The binder covers a mostly helical surface of a BetI-type transcriptional repressor C-terminal domain-containing protein from Ktedonobacteria. Two helical stretches and the loop between them present a tryptophan, a proline, glutamates and several arginines.

Target sequence: MNSSPPPLSLSITYKQAQRLTHYIQIFRRFAWENIEPTAERNAELRALQALHGRIMSKMDQHNESITLSIMPDERLAMKMMISHVLGRYQVSAATRERTLAIADLTALKSFLDGN

Starting binder, an antibody Fv: VH: EVQLQQSGPELVKPGASVKMSCKASGYTFTKGYMHWVKQKPGQGLEWIGYISPYNGYIKYNEKFKGKATLTSDKSSSTAYMELSSLTSEDSAVYYCARLNRDYYWGQGTLVTVSA VL: DIVMTQSPATLSVTPGDRVSLSCRASQSVGNWVHWYRQKSHESPRLLIKYADELHSGIPSRFSGSGSGSDFTLSINSVEPEDVGVYYCQNVDIFLLTFGSGTKLEIK

Predicted structure:
Amino acid sequence: MNSSPPPLSLSITYKQAQRLTHYIQIFRRFAWENIEPTAERNAELRALQALHGRIMSKMDQHNESITLSIMPDERLAMKMMISHVLGRYQVSAATRERTLAIADLTALKSFLDGN
Amino acid sequence: EVQLQQSGPELVKPGASVKMSCKASGYTFTKGYMHWVKQKPGQGLEWIGYISPYNGYIKYNEKFKGKATLTSDKSSSTAYMELSSLTSEDSAVYYCARLNRDYYWGQGTLVTVSA
Amino acid sequence: DIVMTQSPATLSVTPGDRVSLSCRASQSVGNWVHWYRQKSHESPRLLIKYADELHSGIPSRFSGSGSGSDFTLSINSVEPEDVGVYYCQNVDIFLLTFGSGTKLEIK
């Protein structure tokens, strides 16, 4: 097959970027501890590690708005991460953190699904 | 309780090979994966790689590719590491360890390479 | 590859002292740093996981902090049994890297 979707442009606030790095780390820890190693698992984690690194680099510029180019392999890995982390927050105690996380992850899911 | 029982010390000549074992008990051997770590006398710790007994997936530290070979045997709940073409630089204690969740370590296998 | 640099190399203290051990990663590693203590003639023992999470069964005098590239292991009041070498470890599933170690000695 010769079609690969173009990268997606995602614009978020600095605080949303901070929270996104946290969500990525939650899933990476879960996968490291609970998912059997396979080439597929490792490819997804490599994509999330690359995305995490770019987010951290952009945050070091301390701009209030951050624009990310989401690569196709990162998009697939993000969908897996969102599914897991959203489910985790949906069964957790009602806190401000939970409210923000559900809003963030639901919006990200809608963004990825709409593109 | 998790236990990792390693094979006894080895005194070997340069150019030879040695194969050591790590017998696991107190958990389901195919759930999780086994890491191996090298420690030269009076020195720090160096990660060699891991093997999944479930699906046979192996990840090596590139430094140890060609030196170490990881295998496992589900029926005996035993992980193995073979070191080839031994030199004095291979004289060390070698640990098996679970470095993902429960962090249990074997007692180590001392390998001494002596002319 | 990520390099984990520990300082000081050796620390001589008196029981009851508060001590801090430093670990610096050559790249940002988030909170993917563990701390181990290895007593003489023993296997390493996990103390702190994911930068600041105390492992089950470890005394509360141990704590960890840091994120990104700078990490600290703290011992609030050193006891004689704390003698040993302390290692930090970056926990990247593609390459696990241990620091060079800090030897803790009691005067």
């Amino acid at each position: 097959m010769n079609s690969s979707p173009p990268p997606l442009s995602l614009s978020i606030t600095y605080k949303q970027a901070q929270r996104l790095t946290h969500y990525i780390q939650i899933f990476r820890r879960f996968a490291w501890e609970n998912i059997e190693p396979t080439a597929e698992r490792n490819a997804e984690l490599r994509a999330l590690q690359a995305l995490h690194g770019r987010i951290m680099s952009k945050m070091d510029q301390h701009n209030e708005s951050i624009t990310l180019s989401i690569m196709p392999d990162e998009r697939l890995a993000m969908k897996m991460m969102i599914s897991h982390v959203l489910g985790r927050y949906q069964v957790s105690a009602a806190t401000r953190e939970r409210t923000l996380a559900i809003a963030d992850l639901t919006a990200l899911k809608s963004f990825l699904d709409g593109n | 309780e998790v236990q990792l029982q390693q094979s006894g010390p080895e005194l070997v000549k340069p150019g030879a090979s040695v194969k050591m074992s790590c017998k696991a008990s107190g958990y389901t051997f195919t759930k999780g994966y086994m890491h191996w770590v090298k420690q030269k006398p009076g020195q720090g710790l160096e990660w060699i790689g891991y093997i999944s007994p479930y699906n046979g997936y192996i990840k090596y530290n590139e430094k140890f590719k060609g030196k170490a070979t990881l295998t496992s045997d589900k029926s005996s709940s035993t992980a193995y590491m073979e070191l080839s073409s031994l030199t004095s630089e291979d004289s060390a204690v070698y640990y098996c360890a679970r470095l993902n969740r429960d962090y249990y370590w074997g007692q180590g296998t001392l390998v001494t390479v002596s002319a | 590859d990520i390099v984990m640099t520990q300082s000081p190399a050796t620390l001589s203290v008196t029981p009851g002292d508060r001590v801090s051990l430093s670990c610096r990663a050559s790249q940002s590693v988030g909170n993917w740093v563990h701390w181990y203590r290895q007593k003489s003639h023993e296997s390493p023992r996990l103390l702190i996981k994911y930068a600041d999470e105390l492992h089950s069964g470890i005394p509360s005098r141990f704590s960890g902090s840091g994120s990104g590239s700078d990490f600290t292991l703290s011992i609030n009041s050193v006891e004689p049994e704390d003698v040993g070498v302390y290692y930090c470890q970056n926990v990247d599933i593609f390459l696990l890297t241990f620091g060079s170690g800090t030897k803790l000695e009691i005067k």

Binder residues carry H: for the heavy chain or L: for the light chain and are numbered sequentially along each; residues without a prefix belong to the target. All structures and binding outcomes here are computed, and none has been measured. Each variant is made from the baseline, the best design so far, and compared with it.

## Variant 1

What do H:L99R and L:F94V do to the starting design?

Prediction: Binding is expected to be far weaker, so the baseline stands. L:F94 in CDR-L3 lies against N42, L45 and R46, while H:L99 in CDR-H3 grazes W32. The variant cannot be placed reliably on the target, so its contacts are unknown. Either the lost ring or the new charge could be responsible.

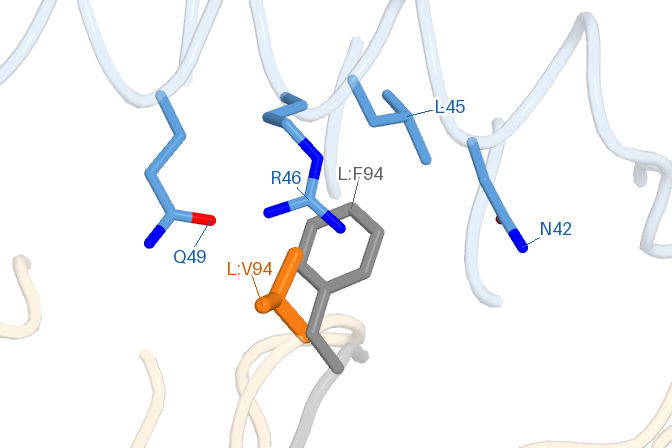
L:F94V is overlaid on the earlier pose near N42, L45, R46 and Q49, with the old side chain gray, the new one orange and target residues blue. Dashes in these pictures mark polar contacts in a single prediction; the text goes by what most predictions agree on, which may be fewer bonds.

## Variant 2

Does H:R101K, exchanging one positive residue for another in CDR-H3, matter?

Prediction: It is predicted to improve binding and joins the baseline. Arginine only brushes E33 and N34, whereas lysine rests against E33 and hydrogen-bonds to N34. With the charge unchanged, the slimmer tip probably fits better.

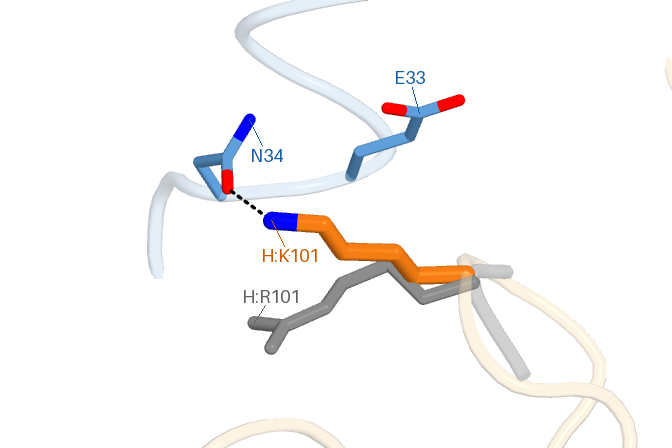
H:R101K is shown with E33 and N34.

## Variant 3

How does the binder fare with H:Y33R and H:Y57K?

Prediction: It is expected to be a much weaker binder, and both substitutions are dropped. H:Y33 in CDR-H1 contacts W32 and P37 and hydrogen-bonds to R41 and the W32 backbone. Arginine keeps only the W32 packing, adding a bond to the I35 backbone. In CDR-H2, H:K57 retains P37 but loses the tyrosine's contacts with T38, A39 and N42. Flexible chains seem to cover this loop less well than rings.

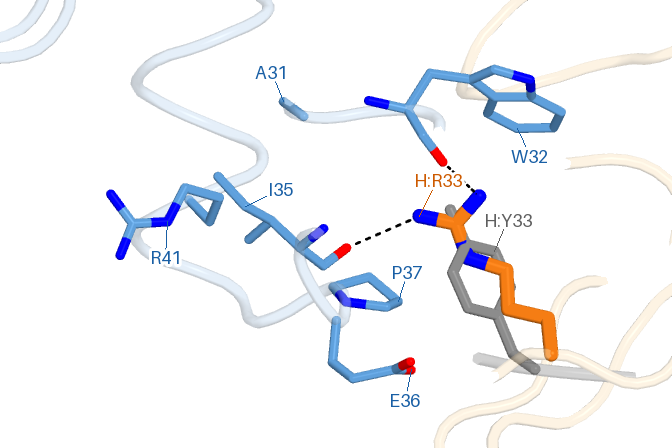
H:Y33R is shown among W32, I35, P37 and R41.

## Variant 4

What follows from H:T30L and H:G32E in CDR-H1?

Prediction: The pair is predicted to impair binding severely and is discarded. In the baseline, H:T30 skims E36 and the H:G32 backbone hydrogen-bonds to it. No dependable complex emerges for the variant. A glutamate might crowd this spot or repel E36, though leucine may contribute too.

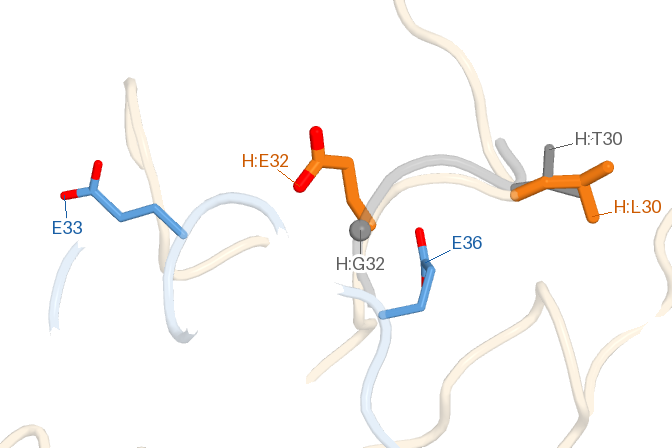
H:G32E and H:T30L are overlaid on the earlier pose beside E33 and E36.

## Variant 5

What is the effect of H:S52L with L:N31Q?

Prediction: Modelled binding is much weaker, leaving the baseline unchanged. H:S52 in CDR-H2 hydrogen-bonds to E36 and sits against P37; L:N31 in CDR-L1 hardly reaches Q25. Leucine is bulkier and lacks serine's hydroxyl, a plausible cost, but the variant's placement is too uncertain to show this.

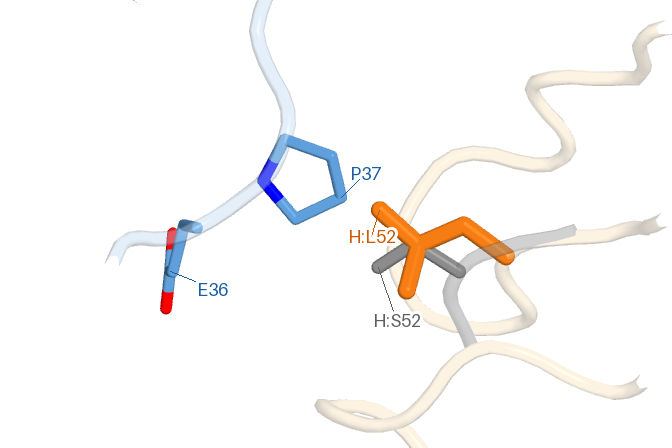
H:S52L is shown with E36 and P37.

## Variant 6

Which way do H:Y54K and L:F94Y move binding?

Prediction: Together they are predicted to boost binding, and both carry forward. The contacts do not explain why: H:K54 in CDR-H2 still meets E36, and L:Y94 still meets N42 and R46. Lysine may complement the charge of E36, and tyrosine adds a hydroxyl in polar surroundings, but neither is tested alone.

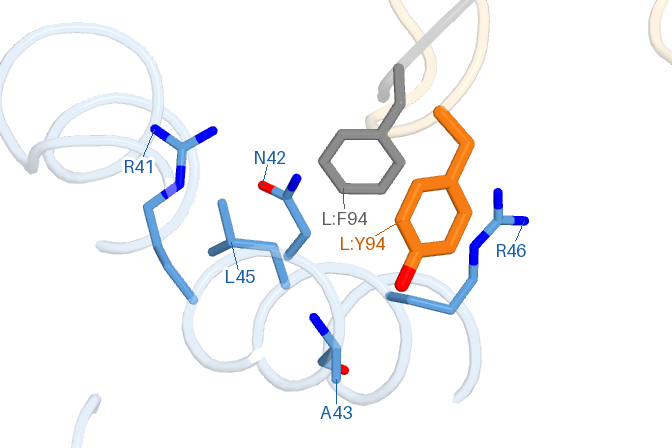
L:F94Y is shown near N42, L45 and R46.

## Variant 7

What happens with H:T30N and H:N100K?

Prediction: This variant is expected to be a weaker binder and is set aside. H:N30, like the threonine, makes only glancing contact with E36. In CDR-H3, H:N100 contacts W32 and bonds to its backbone; lysine moves both interactions to E33. Losing the packing against W32 may outweigh the attraction to an acid.

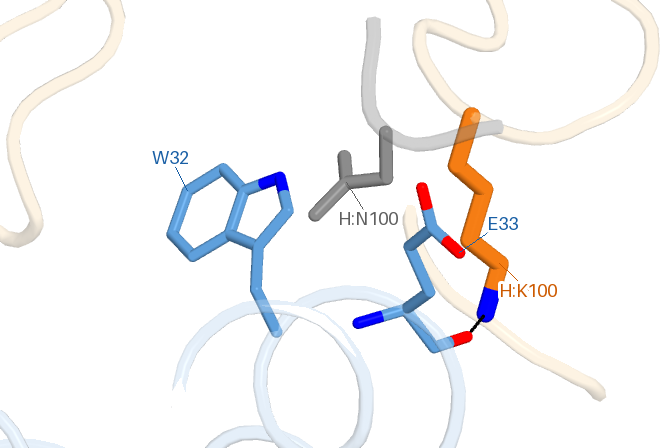
H:N100K is shown with W32 and E33.

## Variant 8

How does CDR-L1 respond to L:G30E and L:N31E?

Prediction: Computed binding is stronger, making this the new baseline. Where glycine has no lasting contact, L:E30 forms a salt bridge with R28 and both touches and hydrogen-bonds to H52. L:E31 turns a faint Q25 contact into a hydrogen bond and forms a salt bridge with R29. The close approach of like charges between L:K49 and R29 disappears, as does the bond from L:D92 to Q49. Acids appear to suit this arginine-bearing helix.

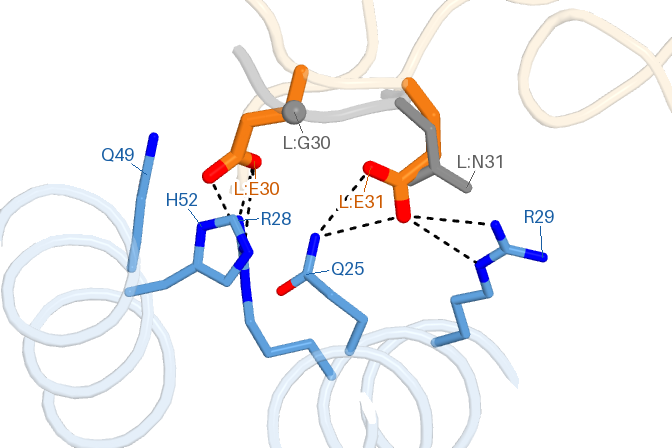
L:G30E and L:N31E are shown with Q25, R28, R29 and H52.

## Variant 9

What comes of enlarging two side chains through H:Y33W and L:V91Y?

Prediction: The substitutions are predicted to diminish binding, and neither is kept. H:W33 spreads across W32, I35, E36 and P37 but lacks tyrosine's hydrogen bonds to R41 and the W32 backbone. L:Y91 in CDR-L3 contacts W32 as valine does, while H:H35 loses that contact. Extra bulk may be a poor trade for well-placed bonds.

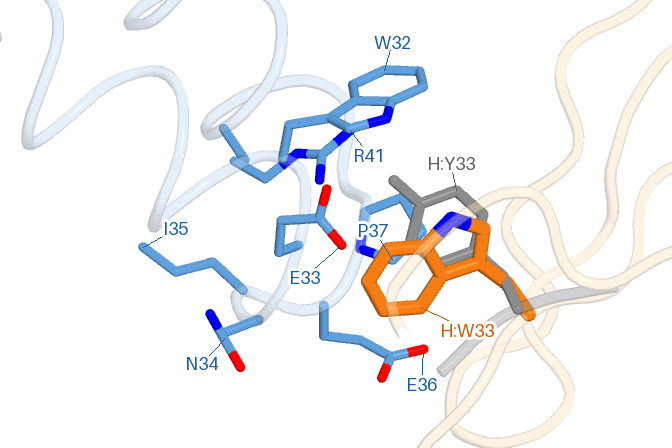
H:Y33W is shown among W32, I35, E36, P37 and R41.

## Variant 10

How do L:W32F and L:I93N compare with the baseline?

Prediction: Binding is predicted to be far weaker, and the baseline holds. L:F32 in CDR-L1 still lies against R28 and R29 but no longer reaches the target's W32. L:I93 in CDR-L3 contacts W32, N42 and L45, whereas asparagine merely grazes L45. L:V91 also parts from W32, suggesting that the hydrophobic enclosure around it has opened.

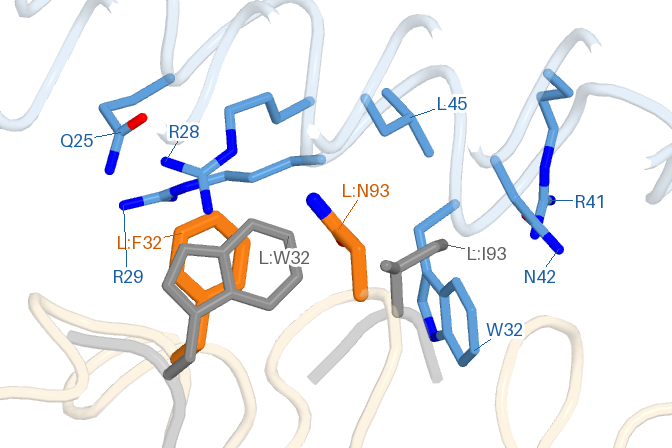
L:W32F and L:I93N are shown with the target's R28, R29, W32, N42 and L45.

## Variant 11

What if L:V91Y is paired with L:Y50N?

Prediction: A much weaker binder is expected, so the pair is rejected. L:Y50 in CDR-L2 leans on R29 and hydrogen-bonds to E33; the shorter asparagine scarcely reaches R29 and loses the bond. L:Y91 keeps contact with the target's W32, but H:N100 and L:W32 lose their packing there. Both variants containing L:Y91 lose other contacts to W32, which hints at crowding.

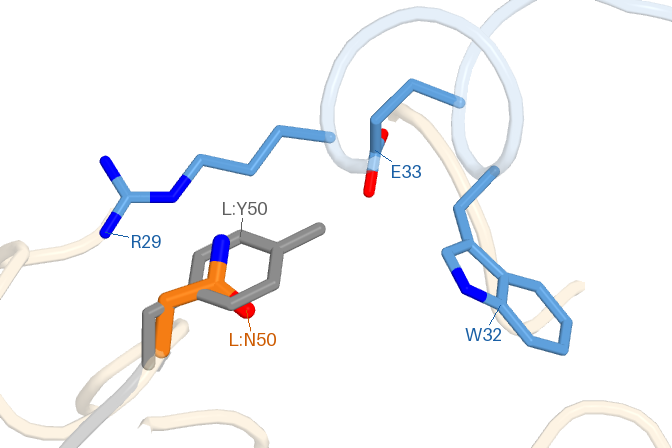
L:Y50N is shown with R29, W32 and E33.

## Variant 12

Where do L:E31D and the reversion L:Y94F lead?

Prediction: They are predicted to impair binding and are not retained. L:D31 keeps the Q25 hydrogen bond but loses the packing and salt bridge with R29. L:F94 still contacts N42 and R46, without the bond that tyrosine makes to the N42 backbone in this baseline. Either loss could matter.

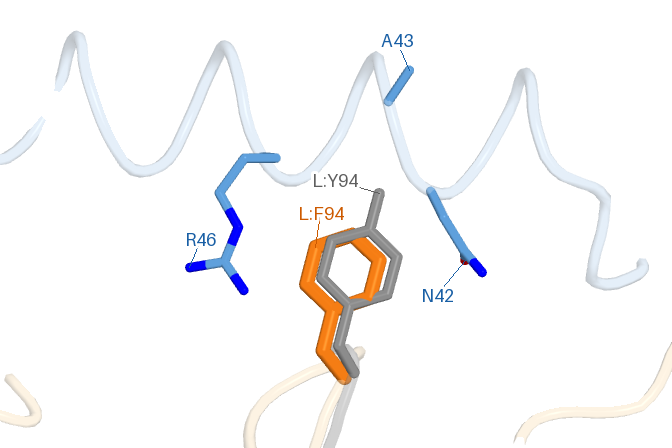
L:Y94F is shown with N42, A43 and R46.

## Variant 13

What does the charge reversal L:E30K do?

Prediction: Modelled binding is weaker, so glutamate stays. Lysine gives up the R28 salt bridge and H52 hydrogen bond, only brushing those residues, Q25 and Q49. L:E31 also loses its salt bridge, and L:K49 again sits close to R29. This lone substitution supports a preference for negative over positive charge here.

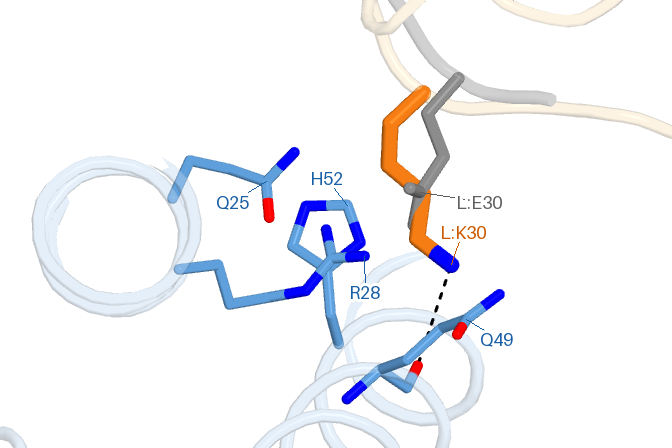
L:E30K is shown with Q25, R28, Q49 and H52.

## Variant 14

How does L:E31D perform alongside H:L99F?

Prediction: The combination is expected to be a weaker binder and is left behind. This time L:D31 keeps the R29 salt bridge but loses the Q25 bond and the packing against R29. Aspartate may be too short to serve both partners. H:F99, like leucine, hardly meets W32, while H:Y33 loses its R41 bond and H:N100 its W32 packing, so the cause may be shared.

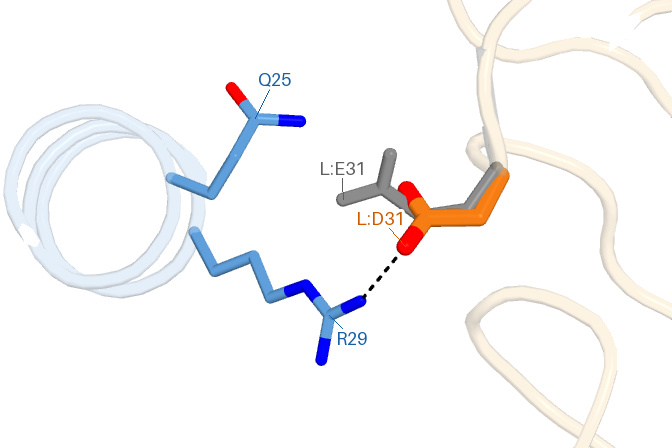
L:E31D is shown with Q25 and R29.

## Variant 15

What results from placing an acid in CDR-L3 with L:I93D?

Prediction: It is predicted to diminish binding, and isoleucine remains. Packing against W32, N42 and L45 gives way to faint contacts with N42, L45, R46 and Q49, and L:Y94 loses its packing against N42. Despite the nearby R46, this position seems to need a hydrophobic side chain.

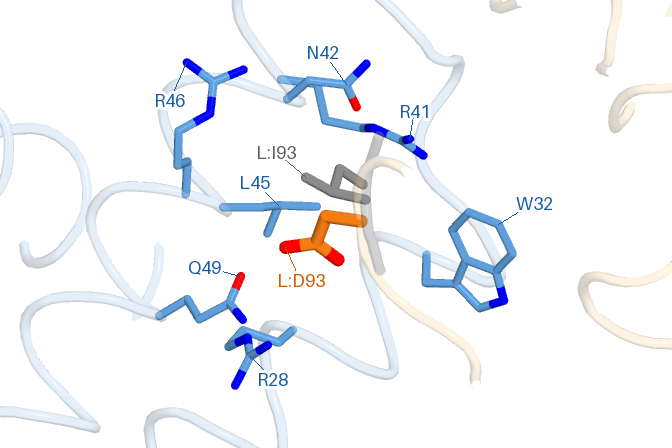
L:I93D is shown among W32, N42, L45, R46 and Q49.

## What the target favors

The best design carries H:Y54K, H:R101K, L:G30E, L:N31E and L:F94Y, accumulated through variants 2, 6 and 8. It is expected to be a far stronger binder than the start, and its interface is modelled with confidence.

Final sequence: VH: EVQLQQSGPELVKPGASVKMSCKASGYTFTKGYMHWVKQKPGQGLEWIGYISPKNGYIKYNEKFKGKATLTSDKSSSTAYMELSSLTSEDSAVYYCARLNKDYYWGQGTLVTVSA VL: DIVMTQSPATLSVTPGDRVSLSCRASQSVEEWVHWYRQKSHESPRLLIKYADELHSGIPSRFSGSGSGSDFTLSINSVEPEDVGVYYCQNVDIYLLTFGSGTKLEIK

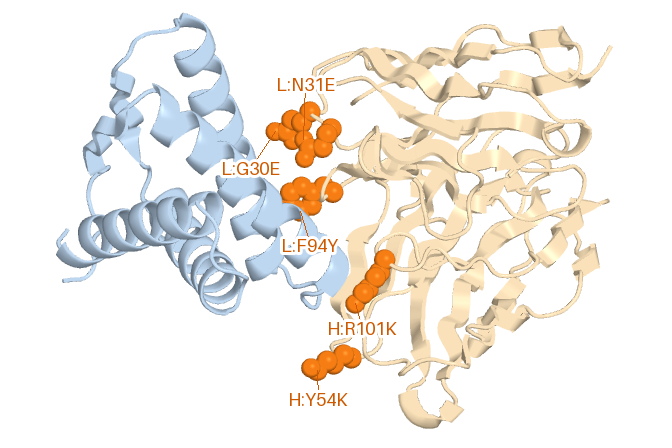
The final complex shows the target in pale blue and the binder in pale orange, with side chains that differ from the start as orange spheres.

The predictions favor enclosing the target's W32 with H:Y33, H:H35, H:Y50, H:N100, L:W32, L:V91, L:I93 and L:L96. Along the target's loop and the following helix, they favor side chains that both pack and hydrogen-bond: tyrosines at H:33, H:57 and L:94, and the small H:S52. Lysine suits H:101 near E33 and N34, and possibly H:54 beside E36. Facing R28 and R29, they favor glutamates at L:30 and L:31, with L:Y50 spanning R29 and E33.

They argue against a positive charge at L:30 or an acid at L:93. Less certainly, because the substitutions come in pairs, they also disfavor added bulk at H:32, H:52 or L:91, a shorter acid at L:31, and shrinking the aromatic side chains at L:32, L:50 or L:94.